# Substitutions in a nanobody against a bacterial tail terminator

The target is a bacterial tail terminator.

Target sequence: MLLNDIAAYLQANGVGTVGTDIFLGQLPATPDNVAALFEYAGEPPDLHSNVEYPGLQVLVRNKNYAAGRQKIEQIRNVLHGLTETIVNGRRYLLIRARQSPEALPRDENGRAIFVCNFRVIKEVD

Starting nanobody, numbered sequentially along the chain: QLQLVESGGGLVQAGGSMRLSCAASRNISYMIVGWHRQAPGKQRELVAKIGDEVPNYADSVKGRFTISRDNTKNTVYLQMNSLKVEDTAVYYCAAFLPALDEEYWGQGTQVTVSS

Backbone model:
Amino acid sequence: MLLNDIAAYLQANGVGTVGTDIFLGQLPATPDNVAALFEYAGEPPDLHSNVEYPGLQVLVRNKNYAAGRQKIEQIRNVLHGLTETIVNGRRYLLIRARQSPEALPRDENGRAIFVCNFRVIKEVD
Amino acid sequence: QLQLVESGGGLVQAGGSMRLSCAASRNISYMIVGWHRQAPGKQRELVAKIGDEVPNYADSVKGRFTISRDNTKNTVYLQMNSLKVEDTAVYYCAAFLPALDEEYWGQGTQVTVSS
């Protein structure tokens, strides 16, 4: 599944630890400093039997703006430009950032929030 | 804190075309954007949405309507061709950020298709 594959890849590349500061499908209230992965824009109709085009949204929250900016940029650099790579037993043909990471308004506790969206081309599960 | 303002609605004859615009008060490039409509006495329904390069359409408008976005202008468009009387509705612009459970709606613009 997309989110599990990406989370494992980020952990393997030193971004963080799944279940500690990398979360799937949710943005928990704690800890303050996290990355969260979400499905974005859904899957298109199947054009090929073995290939799908999911969207990935990555959110970074951090009490410190500069640390949060560094984290979302790290994630973008790790993911952007990935091609023909086996991730968690599935073939990923392409991962491409849709834009540069964007800072959102701070949350209700004053924590910095960043977002980056990715187009993904991958082998079906 | 995000405002969406629709424009371009009005009266059009069946078979005609109309382009709706939705201006956002700030950057919405990271959001799923779309159009919904509500005809008199009916529930609001999705017309079109786009989050990445591939838009999604309701079956009733496929091949006639085209959604697009210009992120440099923070604007979403709906090109409506081959309009039918059943397309008569209030059209709402919407923007969603699912990760933060945020949704924003415009006030709506009336589209009336006459025979």

Nothing here comes from an assay: the structures and all effects on binding are a model's predictions.

## 1. A99F

Does the A99F mutant retain, exceed or fall short of the binding of its parent, the starting nanobody?

Prediction: It falls far short. Ala99, in the binder's CDR3, rests against the target's strand residues Phe38 and Leu59. With phenylalanine there, no reliable bound arrangement emerges. The site probably has room for a methyl group but not a ring.

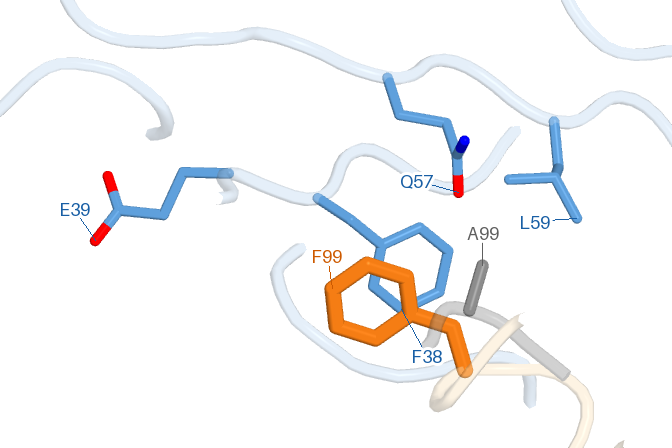
A99F, with the old side chain gray, the new one orange, and target residues Phe38, Glu39, Gln57 and Leu59 blue. These views use one predicted model apiece and draw its polar contacts as dashes; the text goes by what most predictions agree on, which may be fewer bonds.

## 2. E53Q

A quick check on E53Q: gain, loss or wash?

Prediction: Loss. Glu53 in CDR2 forms a salt bridge with target Arg96 and lies against target Arg98. Glutamine has a similar shape but no charge, and the mutant cannot be placed with confidence. Negative charge seems useful beside these arginines.

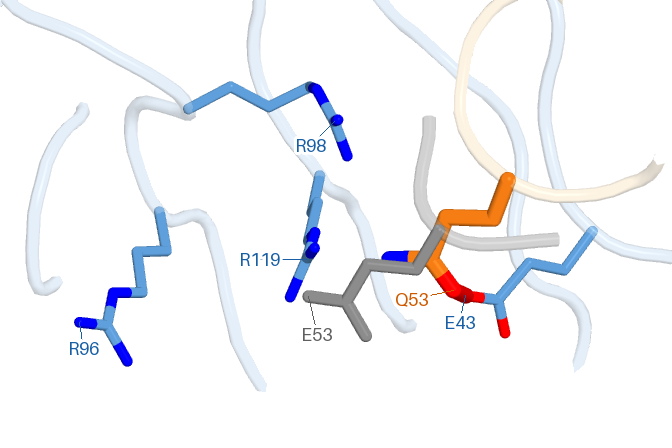
E53Q beside target Glu43, Arg96, Arg98 and Arg119.

## 3. P98L

Is P98L bad news for binding?

Prediction: No, it is very good news, and this mutant becomes the parent. Pro98 in CDR3 has no stable target contact, whereas leucine reaches target Phe38 and Tyr40. Covering these aromatic rings with a nonpolar side chain plausibly drives the gain, and removing proline may also let the loop adjust.

Hydrogen bonds appear from binder Ser29 to target Gln99, binder Asp52 to target Tyr40, and the binder's Ala99 backbone to target Gln57. Meanwhile, target Tyr40 loses its hydrogen bond to the binder's Met31 backbone and its contact with binder Ile32.

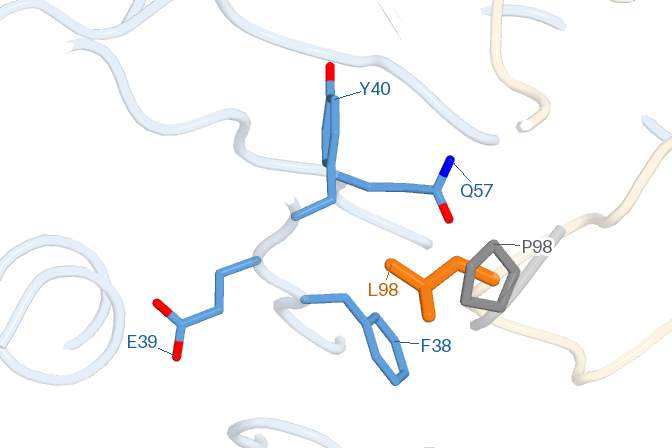
P98L with target Phe38, Glu39, Tyr40 and Gln57.

## 4. G51Q

Does G51Q reduce binding to the target?

Prediction: No, it increases it, and the substitution joins P98L in the parent. Gly51 in CDR2 makes no lasting contact, while glutamine lies against target Tyr40, probably filling space that glycine leaves empty. The binder's Tyr30 backbone picks up a hydrogen bond to target Asn117. Binder Glu53 also stops crowding the like-charged target Glu43, which may help, although binder Val54 loses touch with target Pro44.

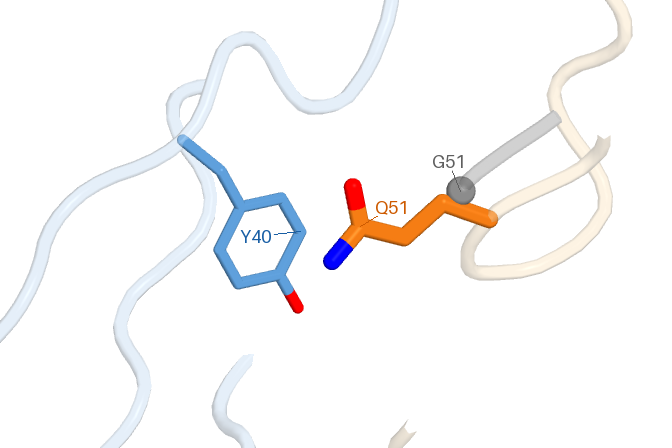
G51Q next to target Tyr40.

## 5. Y30I

True or false: relative to the parent, Y30I would favor binding?

Prediction: False; binding is about the same, and the parent keeps tyrosine. Tyr30 in CDR1 touches target Glu102, Leu104 and Val115, and its backbone hydrogen-bonds to target Gln57 and Asn117. Isoleucine keeps the bond to Gln57 and sits against target Gln99, Leu104, Val115 and Asn117, while binder Ser29 loses its hydrogen bond to target Gln99. An aliphatic side chain can apparently stand in for the ring.

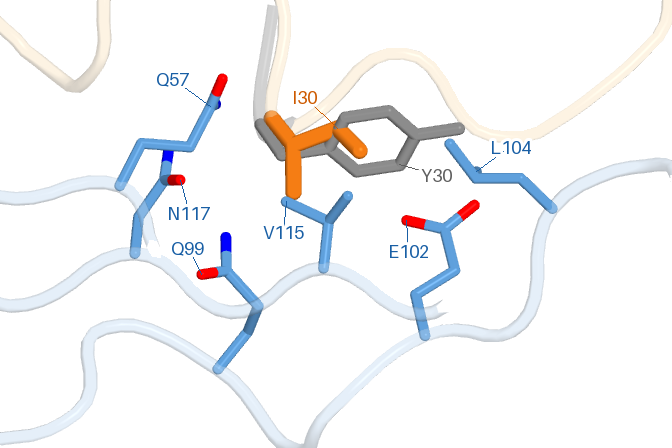
Y30I among target Gln57, Gln99, Glu102, Leu104, Val115 and Asn117.

## 6. Q51F

How does Q51F look for binding?

Prediction: Poor; binding deteriorates sharply. Both glutamine and phenylalanine at this CDR2 position touch target Tyr40, so the contacts do not explain the drop. A rigid, bulky ring may fit less easily than a flexible polar chain, even with an aromatic neighbor.

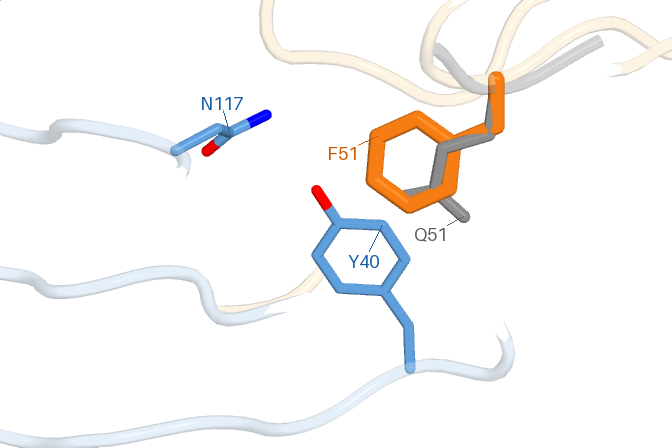
Q51F with target Tyr40 and Asn117.

## 7. Q51E

Does the Q51E mutant retain, exceed or fall short of the parent's binding?

Prediction: It retains it, and Gln51 stays. Glutamate leans on target Tyr40 as glutamine does, suggesting that shape matters more here than charge. Target Tyr40 trades its hydrogen bond with binder Asp52 for one with the binder's Tyr30 backbone and regains contact with binder Ile32. Binder Glu53 also comes against target Arg98.

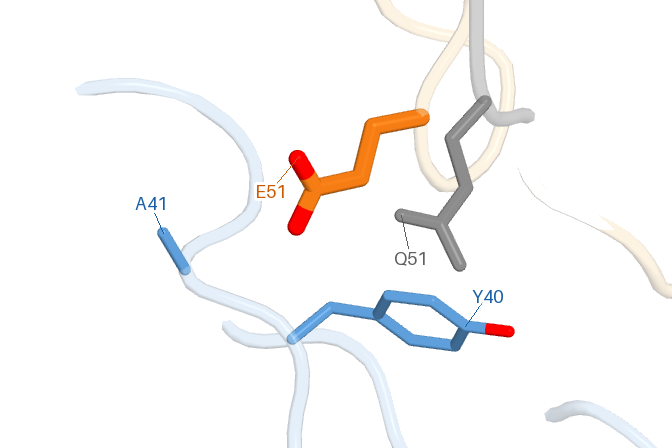
Q51E beside target Tyr40 and Ala41.

## 8. L98V

Is L98V a gain, a loss or a wash?

Prediction: A loss. The binder's Leu98 spans target Phe38 and Tyr40, but valine, one carbon shorter, reaches only Phe38. Being nonpolar seems insufficient at this CDR3 position without the length to cover both rings.

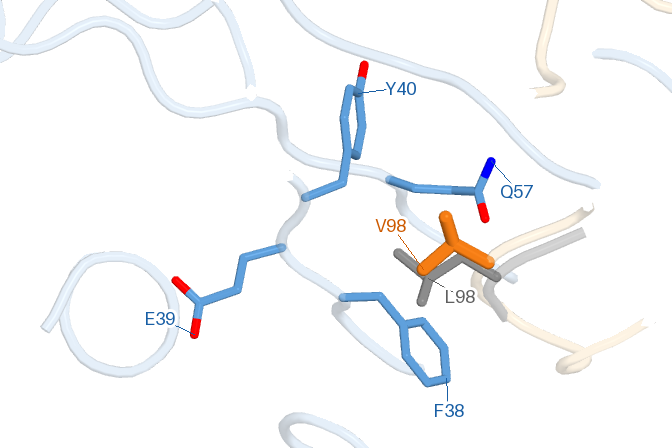
L98V with target Phe38, Glu39, Tyr40 and Gln57.

## 9. V54M

Would V54M be bad news for the binder?

Prediction: No, neither good nor bad, so valine remains. Val54 in CDR2 touches Glu43 in a target loop, and methionine extends to the neighboring Pro44 as well. The added contact brings no clear benefit, perhaps because holding a flexible side chain still has its own cost.

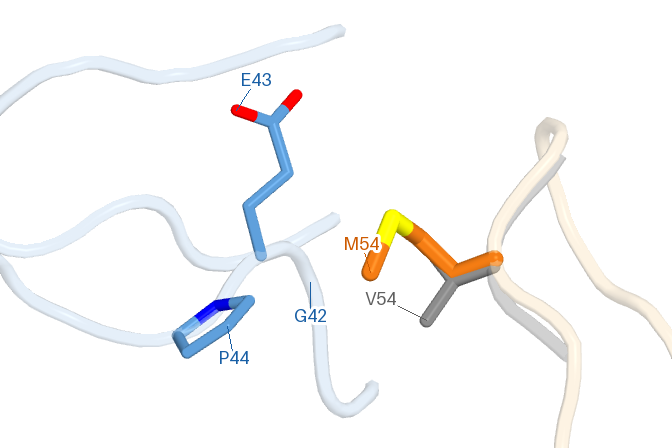
V54M near target Gly42, Glu43 and Pro44.

## 10. L97F

Does L97F reduce binding to the target?

Prediction: Yes, it reduces it greatly. Leu97 in CDR3 only grazes target Gln57 and Leu104, whereas phenylalanine settles against target Leu59 and Leu104. However, binder Tyr30 loses its packing with target Glu102, as does binder Ala99 with target Gln57. The ring may make room for itself by disturbing its neighbors.

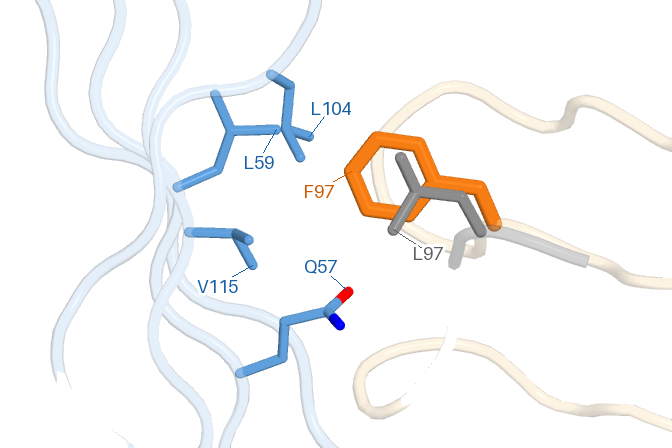
L97F among target Gln57, Leu59, Leu104 and Val115.

## 11. D52Y

True or false: D52Y would improve on the parent's binding?

Prediction: False; it would strongly disfavor binding. Asp52 in CDR2 nestles against target Tyr40 and Arg98, with a hydrogen bond to the first and a salt bridge to the second. The tyrosine mutant has no dependable placement. Lost charge, added bulk or both could be responsible.

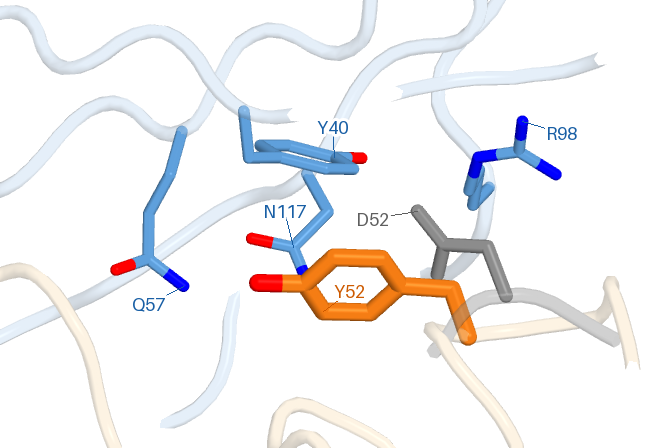
D52Y with target Tyr40, Gln57, Arg98 and Asn117.

## 12. R26E

How does binding look with R26E?

Prediction: Poor; it weakens. Arg26 in CDR1 lies against Pro105 in a target loop, and glutamate holds no consistent contact. Arginine's long side chain probably supplies reach that glutamate lacks, though the reversed charge could also matter.

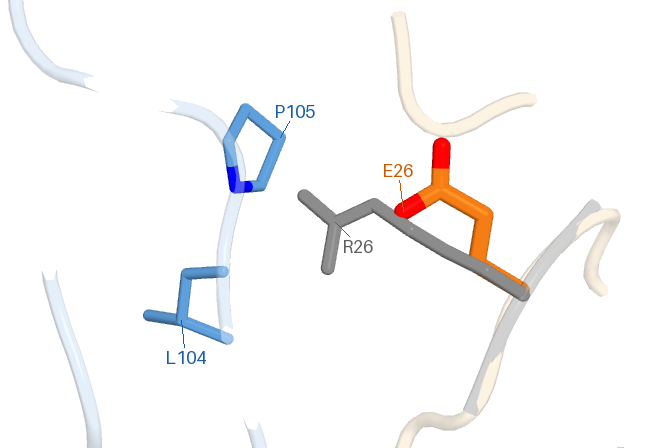
R26E near target Leu104 and Pro105.

## 13. Y30R

Does Y30R match, exceed or fall short of the parent's binding?

Prediction: It falls short by a wide margin. The binder's Tyr30 covers the nonpolar target residues Leu104 and Val115 as well as Glu102. Arginine might seem a natural partner for that glutamate, but the mutant yields no convincing complex. Putting a charge against the nonpolar patch is likely costly.

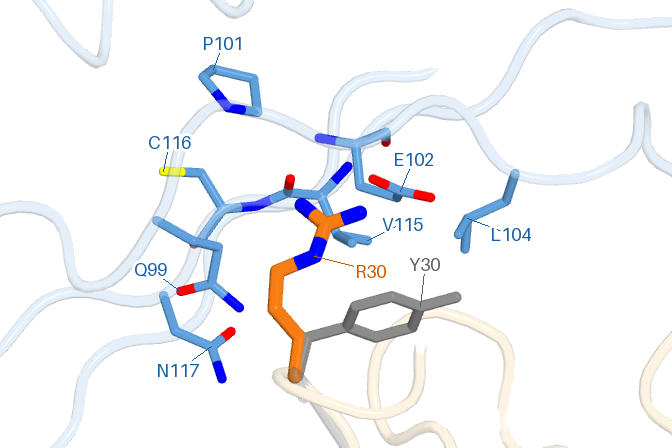
Y30R laid onto the parent's pose, with target residues including Gln99, Glu102, Leu104, Val115 and Asn117.

## 14. A99Y

A quick check on A99Y: gain, loss or wash?

Prediction: A large loss. In this parent, binder Ala99 fits against target Phe38, Gln57 and Leu59, with a backbone hydrogen bond to Gln57. Tyrosine leaves the binding geometry uncertain, as phenylalanine does, which again suggests too little room for a ring.

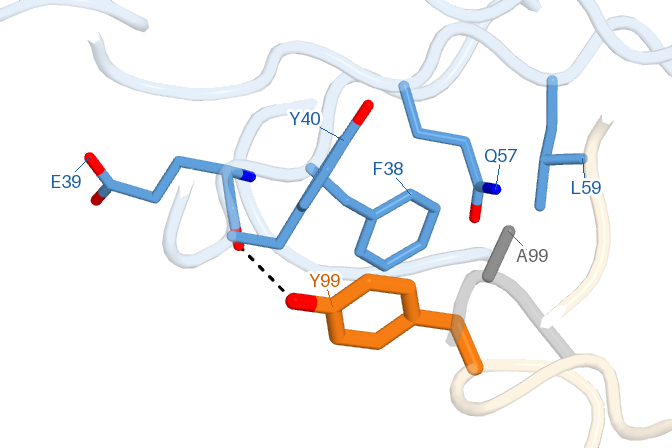
A99Y with target Phe38, Glu39, Tyr40, Gln57 and Leu59.

## 15. A99E

Does A99E spell bad news for binding?

Prediction: Yes, very bad news. The glutamate mutant cannot be positioned reliably on the target. It replaces the methyl group beside target Phe38 and Leu59 with something larger and charged, and either property could be unwelcome against that nonpolar pair.

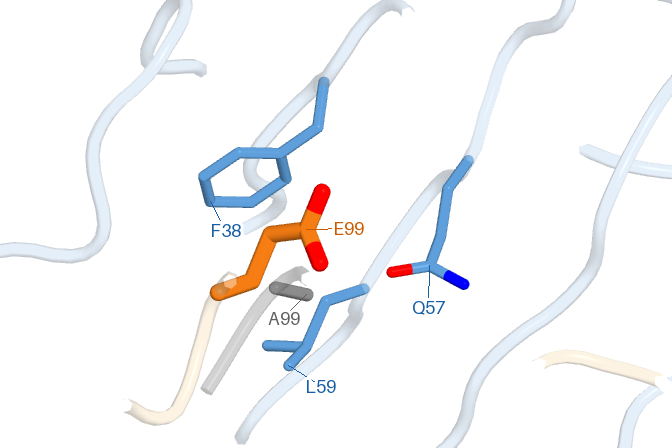
A99E laid onto the parent's pose, beside target Phe38, Gln57 and Leu59.

## 16. Y30K

Does Y30K weaken binding to the target?

Prediction: Yes, severely. Lysine removes the CDR1 ring that rests on target Glu102, Leu104 and Val115, and no trustworthy arrangement results. Taken with the arginine and isoleucine mutants, this suggests that the position needs nonpolar bulk and tolerates positive charge poorly.

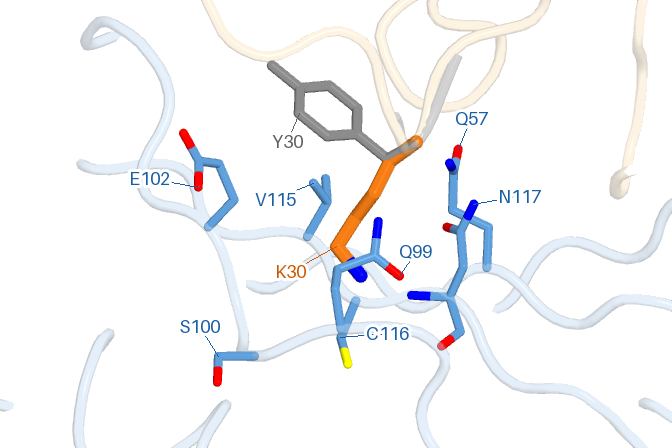
Y30K laid onto the parent's pose, with target residues including Gln57, Gln99, Glu102, Val115 and Asn117.

## 17. A99T

True or false: compared with the parent, A99T would favor binding?

Prediction: False; it would disfavor it heavily. Threonine keeps alanine's contacts with target Phe38, Gln57 and Leu59, including the backbone hydrogen bond, and adds a side-chain bond to Gln57. Target Asn117 gains a hydrogen bond with binder Asp52 but loses the one with the binder's Tyr30 backbone. These changes hardly explain so large a drop. Even a small branched side chain may be too much for this site.

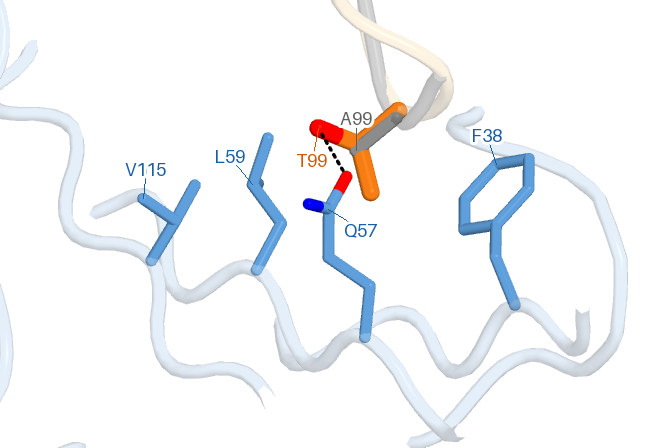
A99T among target Phe38, Gln57, Leu59 and Val115.

## 18. I32E

How does I32E look for binding?

Prediction: Promising; binding improves, and the mutant becomes the parent. Neither isoleucine nor glutamate at this CDR1 position keeps a steady hold on the target, so direct contacts do not account for the gain. An effect on loop shape or longer-range electrostatics is possible.

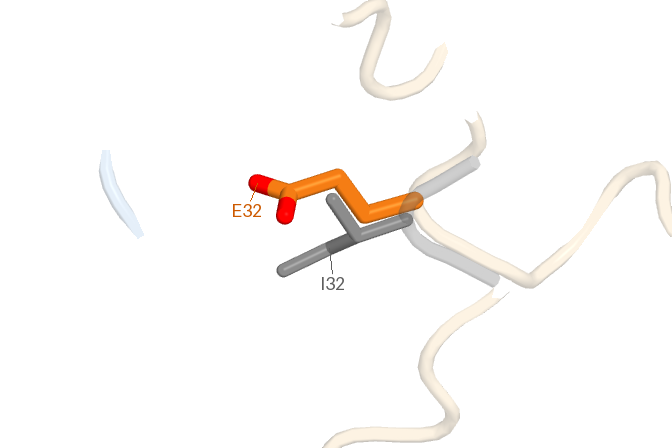
I32E, with no target residue close enough to be drawn.

## 19. Y30I with Glu32 present

With Glu32 now in the binder, does Y30I retain, exceed or fall short of the parent's binding?

Prediction: It retains it, and Tyr30 stays. Isoleucine preserves the backbone hydrogen bonds to target Gln57 and Asn117 and the contacts with target Leu104 and Val115. It rests against target Gln99 and Asn117 in place of Glu102, which also loses its hydrogen bond with binder Asn27. The contacts shared by the two residues seem to matter more than those with target Glu102.

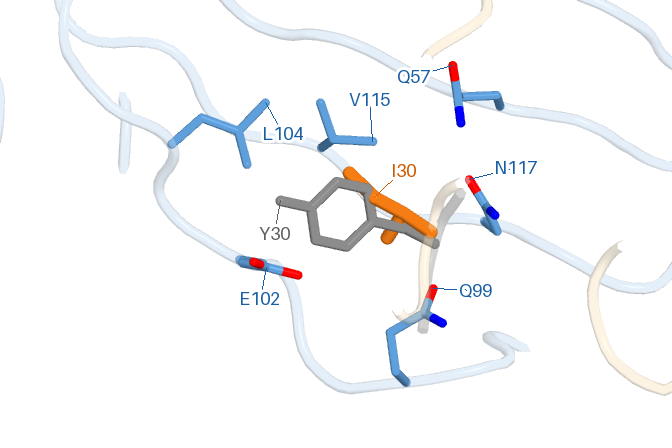
Y30I with target Gln57, Gln99, Glu102, Leu104, Val115 and Asn117.

## The resulting design

The best design carries P98L, G51Q and I32E. It is predicted to bind far better than the starting nanobody, and its interface is modelled with confidence.

Final sequence: QLQLVESGGGLVQAGGSMRLSCAASRNISYMEVGWHRQAPGKQRELVAKIQDEVPNYADSVKGRFTISRDNTKNTVYLQMNSLKVEDTAVYYCAAFLLALDEEYWGQGTQVTVSS

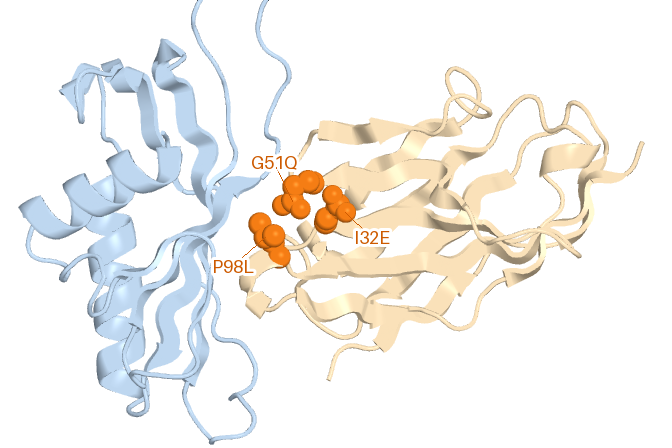
The whole final complex, with the target pale blue, the binder pale orange and the side chains that differ from the start as orange spheres.

## What does this target want from a binder?

The predictions favor closely sized nonpolar side chains against the target's strands. In CDR3, that means a leucine at 98 to span target Phe38 and Tyr40, and an alanine at 99 tucked against target Phe38, Gln57 and Leu59. In CDR1, tyrosine or isoleucine at 30 covers target Leu104 and Val115 while its backbone supplies hydrogen bonding, and Arg26 reaches target Pro105.

In CDR2 they favor polar residues: glutamine or glutamate at 51 against target Tyr40, aspartate at 52 paired with target Arg98 and, at least in the starting design, glutamate at 53. Glutamate is also preferred to isoleucine at binder position 32, for reasons the contacts leave open.

The binder changes expected to hurt are enlarging Ala99, shortening Leu98, placing a positive charge at 30, putting glutamate at 26, neutralizing Glu53, and introducing aromatic rings at 51, 52 or 97. Extra contacts alone do not ensure better predicted binding; the side chain making them apparently has to fit the space available.